# Mutating a minibinder against a bacterial YCII-related domain-containing protein

The starting design is an 86-residue minibinder that lays one strand and two helices against a bacterial YCII-related domain-containing protein.

Target: MFIVILTYQKPLEVIDALLEAHVRYLDENYARGLFLASGRREPRTGGVILARAGSRSVLETALAEDPFAREGAASYEIIEFIPGKVAPHLSAMLE

Starting design: RVEVDLERGRSTAESEDGDERLWLDMPASLYGSPEFRETAEAGVLVAEEVLEERGGELSERSRRIIRMIKRQFEAMLDALDEEENQ

Folding the sequences together gives this model.
């Protein structure tokens, strides 16, 4: 499982112009099973995405498709959880 | 200062100092499925392990965000438990 922290790099006017496309992008990746949850921060400095991907490179490819990423409007911090430290009853969810 | 709307899969939490709030949404279609609770359980464990094992590698802002995520999933689990005890 990955925690992705987004930080906006452009003015909110630019973010607002891309927001509908960004929401559609999130919905597509929920349907793929890649995203588990997403959120926004207040004050409006960025957002978060929680993802279950088989690898960091799969996640990075999907994040590059984000309208925010295509327009250089956000930066992404990717925090990977290492499965070898997970409780056994959750191993199937976190693998 | 955590609020949960299970049916919408939505929660919100304030940071410990009150300077920031995080809104978190899960697909509403997961509500009532085993995956909803499993996601919240995994979220708490992942957040806790990341903070314990990798906290020194993270900025203060990133740690604050992860602590909010943890509290939101904990509150979701509490709300689910309360619902099941009816």
């Amino acid at each position: 499982m990955f925690i992705v922290i987004l930080t906006y790099q452009k003015p909110l006017e630019v973010i607002d112009a891309l927001l509908e496309a960004h929401v559609r992008y999130l919905d597509e990746n929920y349907a793929r099973g890649l995203f588990l949850a997403s959120g926004r921060r207040e004050p409006r400095t960025g957002g978060v995405i929680l993802a279950r991907a088989g690898s960091r490179s799969v996640l990075e490819t999907a994040l590059a498709e984000d309208p925010f990423a295509r327009e250089g409007a956000a930066s992404y911090e990717i925090i990977e959880f290492i499965p070898g430290k997970v409780a056994p009853h959750l191993s199937a969810m976190l693998e | 200062r955590v609020e949960v709307d299970l049916e919408r899969g939505r929660s919100t939490a304030e940071s410990e100092d009150g300077d920031e709030r995080l809104w978190l949404d899960m697909p509403a279609s997961l509500y009532g499925s085993p995956e909803f609770r499993e996601t919240a359980e995994a979220g708490v464990l992942v957040a806790e392990e990341v903070l314990e094992e990798r906290g020194g590698e993270l900025s203060e802002r990133s740690r604050r965000i992860i602590r909010m995520i943890k509290r939101q999933f904990e509150a979701m689990l509490d709300a689910l438990d309360e619902e099941e005890n009816q």

Binder strand 3 pairs with a target strand, R21, W23 and D25 making backbone hydrogen bonds to target E42, R40 and S38. Helices 1 and 2 cover a hydrophobic sheet surface that includes target I3, I5, L50, I79 and F81. All structures and binding changes here are computed, not measured in a laboratory.

Each variant is made from the running best, initially the starting design. Residues are the binder's unless marked as the target's.

## D25→V / I69→V

What happens when valines replace strand residue D25, paired with target S38, and helix 2's I69, resting on target L50? Predicted binding is reduced. The backbone pairing survives, but V69 hardly reaches target L50, so lost packing may be the cause.

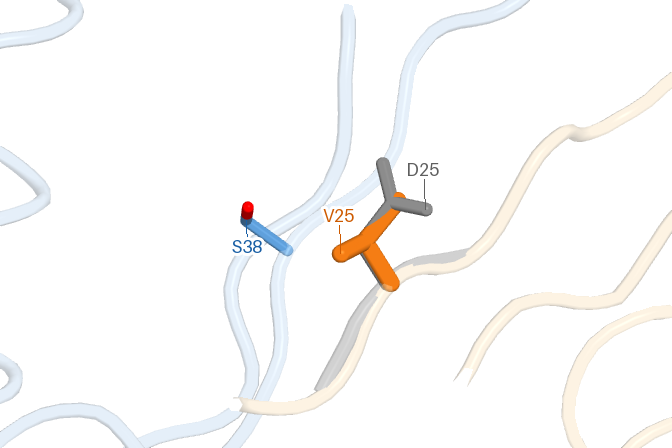
D25→V beside target S38, with the old side chain gray, the new one orange and target residues blue. Here and below, any dashes link polar atoms that lie close in one sampled model; the discussion ignores those that don't recur across predictions.

## W23→R / E38→R

W23 lies across target R40 and E42, while E38 in helix 1 grazes target M93. How do two arginines fare? Predicted binding is essentially unchanged, and neither is kept. R23 gives up target E42 and sits near the like charge of target R40, but retained pairing and packing there may suffice.

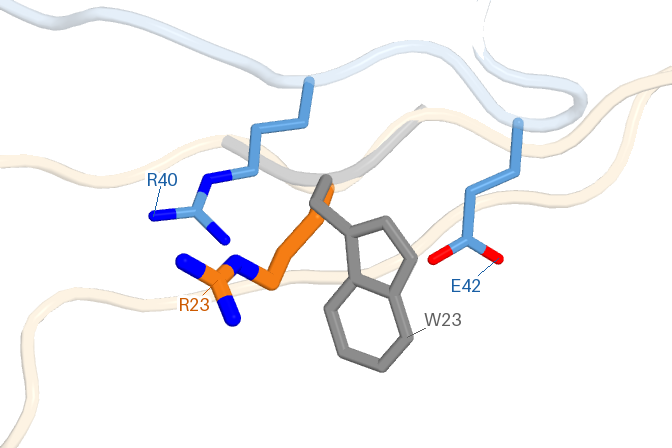
W23→R with target R40 and E42.

## T39→Y / E49→F / S62→Y

These helix residues meet target L36, F81 and E77, respectively. Do aromatic rings suit them? The variant ranks lower. Each ring keeps its partner, but Y62 trades a hydrogen bond for packing against target I5 and E77, and I66 leaves target I3, suggesting crowding.

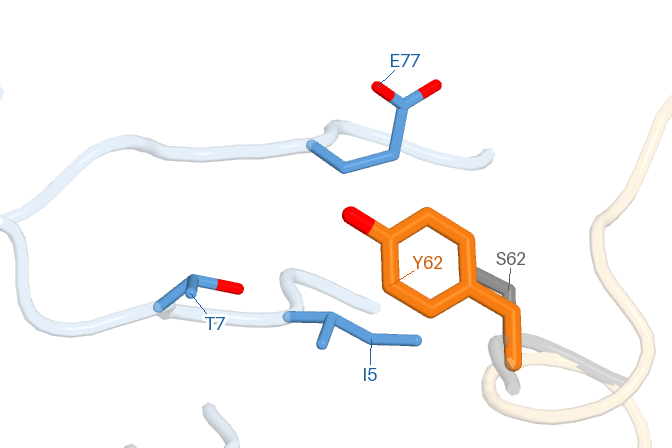
S62→Y with target I5, T7 and E77.

## D19→M / V46→Y / R61→Y

Loop residue D19 skims target E42 and P43, V46 in helix 1 nestles against target M1, I3 and F81, and R61 in helix 2 hydrogen-bonds to target T7. What does replacing them do? Predicted affinity falls. Y61 hydrogen-bonds to target R41, while Y46 exchanges target I3 for P83. Neighboring helix 1 contacts disappear, so Y46 may be too bulky.

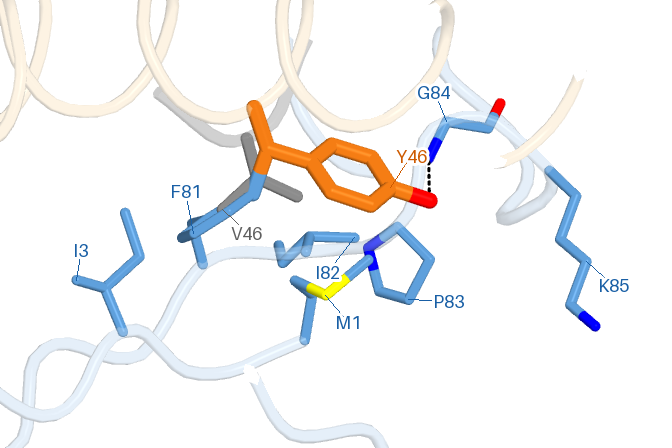
V46→Y with target M1, I3, F81 and P83.

## R21→Y / P27→I / E49→Y

R21 pairs with target E42, loop residue P27 touches target Y30, and E49 leans on target F81. Is greater hydrophobicity useful? The combination is predicted to be deleterious. I27 adds a backbone hydrogen bond to target L36, while W23 loses its bond to target E42. These mixed changes offer no clear explanation.

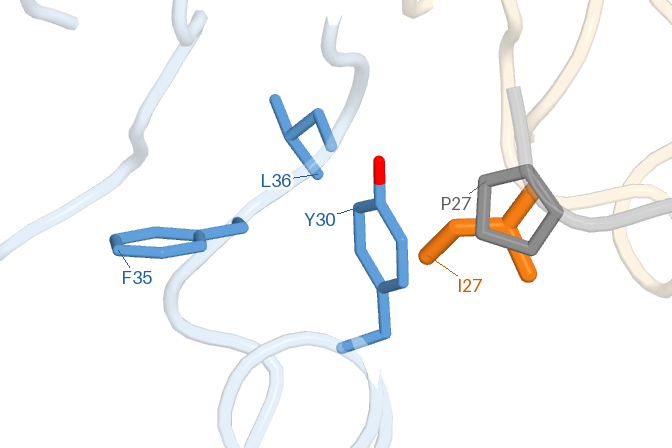
P27→I with target Y30, F35 and L36.

## D25→M / M26→W / T39→Y

D25 pairs with target S38, its neighbor M26 brushes target L36 and A37, and T39 contacts target L36. What does extra bulk bring? The rank is about the same, and the starting design stays. W26 settles on target A37 and Y39 reaches target M1 and M93, perhaps offset by L24 and I69 losing contacts.

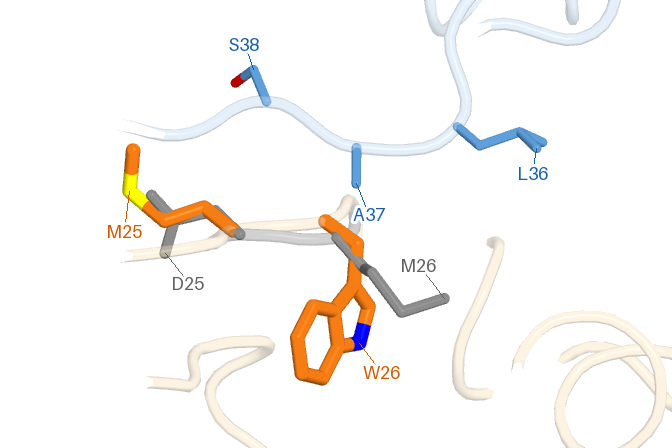
D25→M / M26→W with target L36, A37 and S38.

## L22→A / D25→T

On the strand, L22 sits against target R41 and V48, and D25 pairs with target S38. Do their side chains matter? The pair is predicted to be roughly neutral and is not adopted. A22 makes little contact, but the pairing holds, and new contacts from R61 to target T45 and I69 to target V48 may compensate.

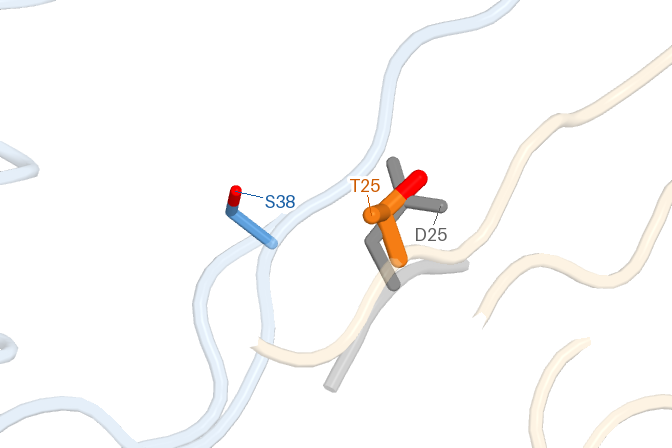
D25→T beside target S38.

## D25→E / A42→L

What if D25, opposite target S38, and helix 1's A42, against target M1 and L94, both grow? Predicted affinity holds about level, leaving the running best in place. E25 adds a backbone hydrogen bond with target Y30 and L42 reaches target M93, possibly balancing packing lost by W23 and L24.

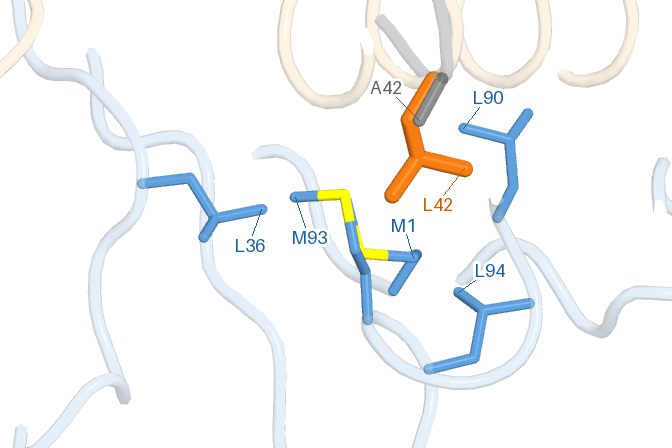
A42→L with target M1, M93 and L94.

## W23→F / E41→H / S62→R

W23 hydrogen-bonds to target E42, E41 in helix 1 touches target L90, and S62 hydrogen-bonds to target E77. How do their replacements compare? Predicted binding is reduced. R62 forms a salt bridge with target E77, but H41 has no stable partner and L58 leaves target I79. The losses may outweigh the bridge.

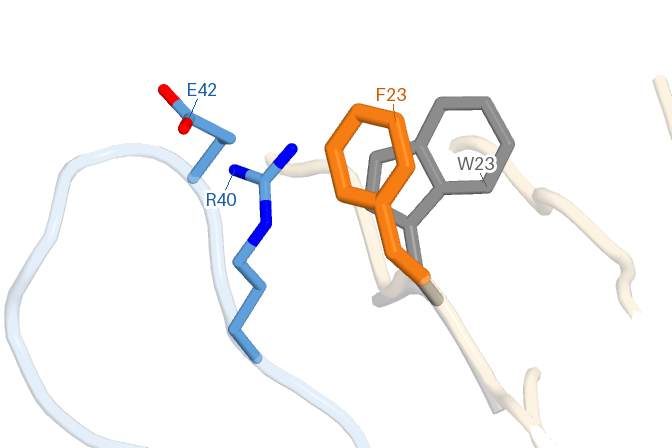
W23→F with target R40 and E42.

## W23→F / R61→E

W23 covers target R40 and E42, while R61 bonds to target T7 close to the positive target R41. What follows from a smaller ring and a reversed charge? Predicted binding is improved, and this becomes the running best. F23 keeps the packing, E61 forms a salt bridge with target R41, and R21 gains one with target E42. Turning repulsion into attraction is the likely reason, though neither mutation is tested alone.

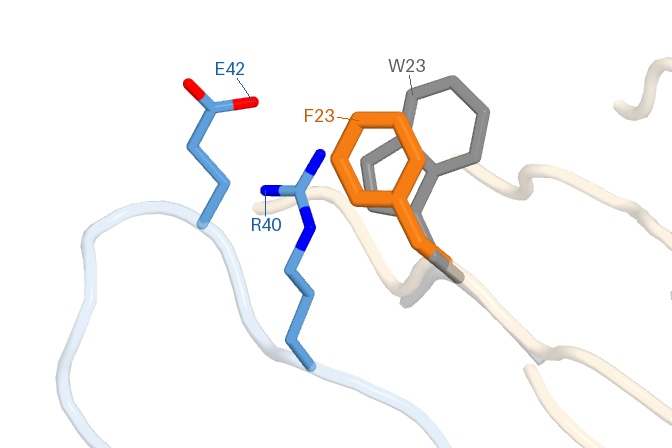
W23→F against target R40 and E42.

## D19→T / I69→L / Q72→N

D19 lightly touches target E42 and P43, I69 rests on target L50, and Q72 in helix 2 has no consistent partner. Do modest changes register? Predicted affinity rises, and all three are carried forward. L69 now meets target I3 and V48, and L22 extends to target G39 and R40. Since T19 and N72 gain nothing, leucine's shape plausibly fits the sheet better, although its effect is not isolated.

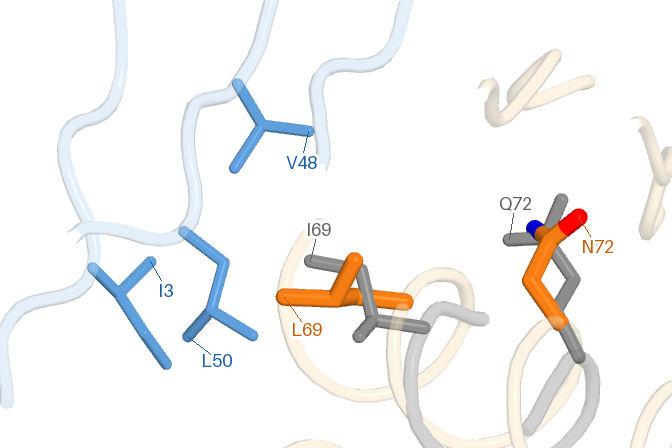
I69→L / Q72→N with target I3, V48 and L50.

## P27→Y / L45→A

P27 lies against target Y30, and L45 in helix 1 grazes target F81, V86 and L90. What comes of enlarging one and trimming the other? The variant ranks lower. Y27 still meets target Y30, and A45 loses only a faint touch on target V86, leaving the cause unclear.

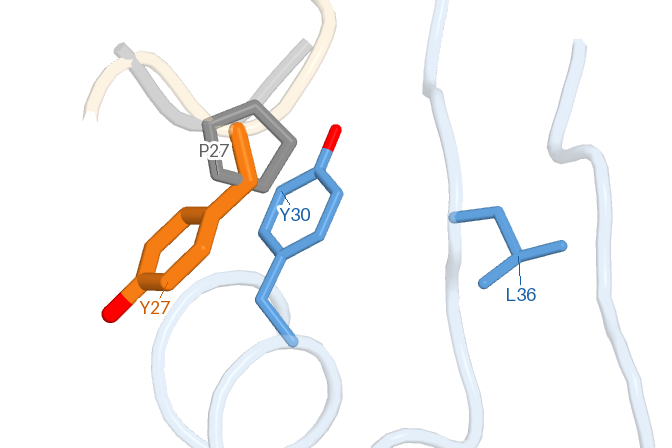
P27→Y with target Y30 and L36.

## L22→Q / D25→Q

L22 now contacts target G39, R40, R41 and V48, and D25 has a salt bridge with target R40. Can glutamines stand in? Predicted affinity falls. Q22 retains only target V48, Q25 loses the bridge, and E20 loses its own to target R41. Both packing and charge pairing probably suffer.

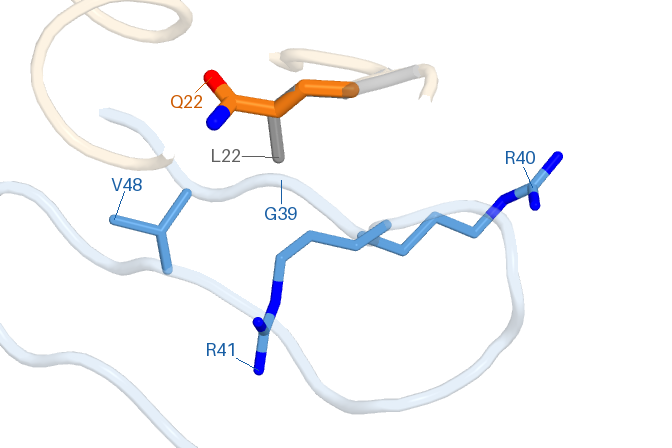
L22→Q with target G39, R40, R41 and V48.

## L22→E / E38→G / V46→G

L22 lies along the target strand and against target V48, E38 skims target M93, and V46 covers target M1, I3 and F81. How do an acid and two glycines do? They are predicted to be deleterious. All three make only glancing contact, so lost hydrophobic packing is a likely cause. Glycine may also loosen helix 1.

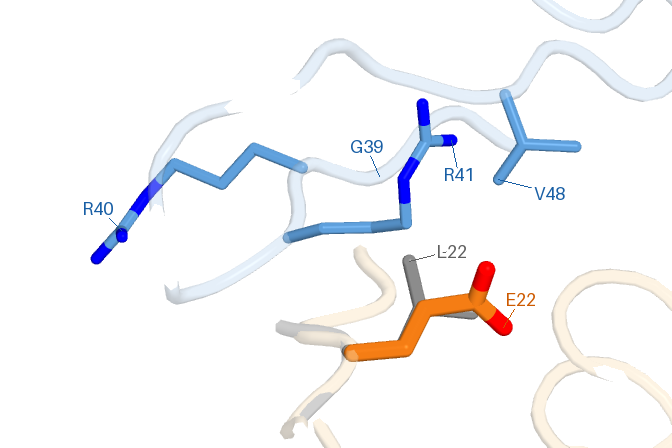
L22→E with target G39, R40, R41 and V48.

## L24→K / E49→L

Strand residue L24 rests on target S38, and E49 on target F81. What if the first gains a charge and the second loses one? Predicted binding is reduced. L49 keeps its partner, but K24 scarcely engages and L69 leaves target I3. Lysine may sit poorly beside the hydrophobic surface.

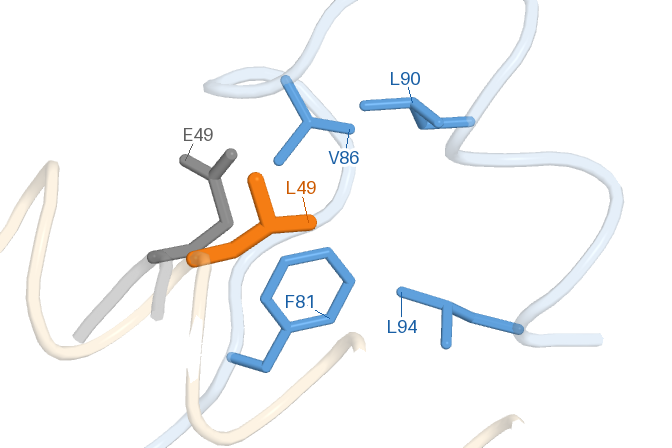
E49→L with target F81, V86, L90 and L94.

## E20→K / L24→G / L69→I

Loop residue E20 forms a salt bridge with target R41, L24 meets target S38, and L69 spans target I3 and V48. Where does changing all three lead? The variant ranks lower. K20 trades the bridge for contact with target P43, G24 offers almost no packing, and I69 keeps only target V48. Any of these could contribute.

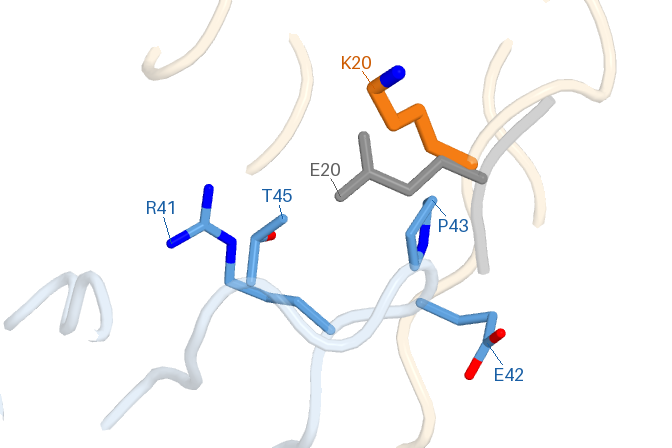
E20→K with target R41, E42, P43 and T45.

## F23→H / M26→G / L69→S

F23 covers target R40 and E42, M26 brushes target L36 and A37, and L69 sits on target I3 and V48. What do less hydrophobic residues do? Predicted affinity falls sharply. H23 adds a hydrogen bond to target E42, but S69 has no lasting contact, and L22 and L24 lose packing. Stripping nonpolar side chains probably undermines the interface.

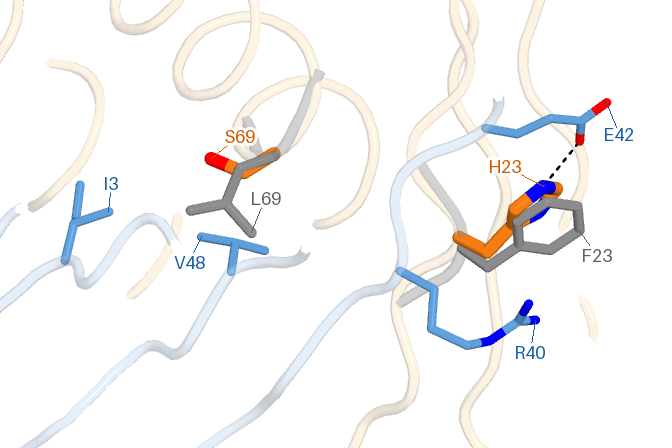
F23→H / L69→S with target I3, R40, E42 and V48.

## V46→M / I65→E

V46 contacts target M1, I3 and F81, while I65 in helix 2 touches target I5, R41 and V48. How do a longer side chain and another acid fare? Predicted binding is reduced. M46 adds target L50. E65 bridges to target R41 but leaves target V48, and E20 loses its bridge, suggesting that the new acid displaces existing partners.

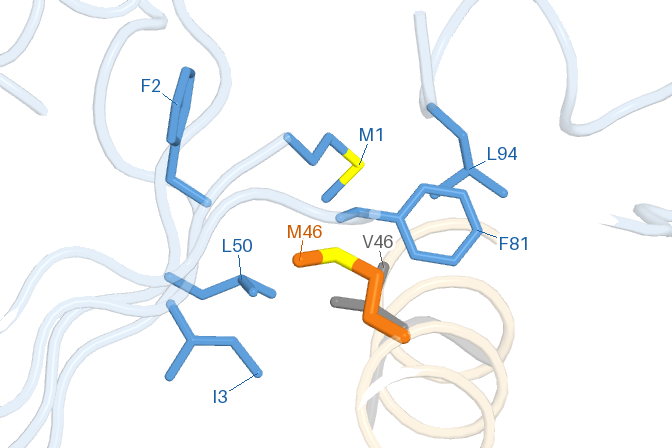
V46→M with target M1, I3, L50 and F81.

## What this target wants from a binder

The best design overall carries D19→T / W23→F / R61→E / I69→L / Q72→N and ranks far higher than the start, with a confidently predicted interface.

Final design: RVEVDLERGRSTAESEDGTERLFLDMPASLYGSPEFRETAEAGVLVAEEVLEERGGELSEESRRIIRMLKRNFEAMLDALDEEENQ

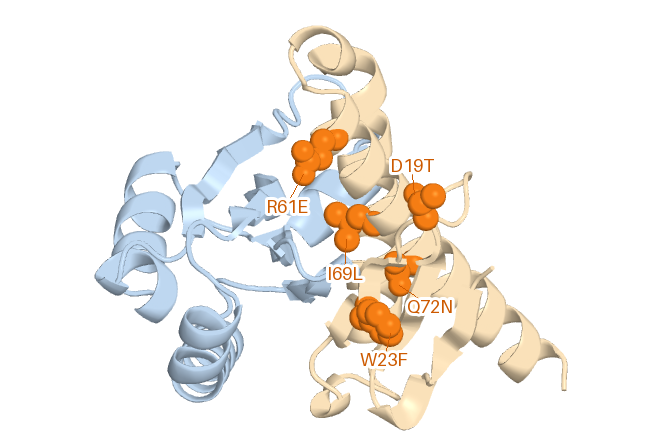
The final complex, target pale blue and binder pale orange, with side chains that differ from the start as orange spheres.

The predictions favor a strand paired through positions 21, 23 and 25 with target E42, R40 and S38. That pairing survives many side-chain changes. The best design puts phenylalanine at 23 between leucines at 22 and 24. Alanine at 22 is tolerated in one early variant, whereas variants with polar residues at 22 or 24 rank lower.

Around target R40 and R41, the predictions favor acids at 20, 25 and 61, while position 65 appears best left nonpolar. On the hydrophobic sheet, they favor valine at 46, isoleucine at 65 and leucine at 69, supported by I66 and F73.

They argue against bulky residues at 62, large size changes at 46, hydrophobic replacements for E49 and especially a small polar residue at 69. Because every variant combines mutations, these single-position preferences remain inferences.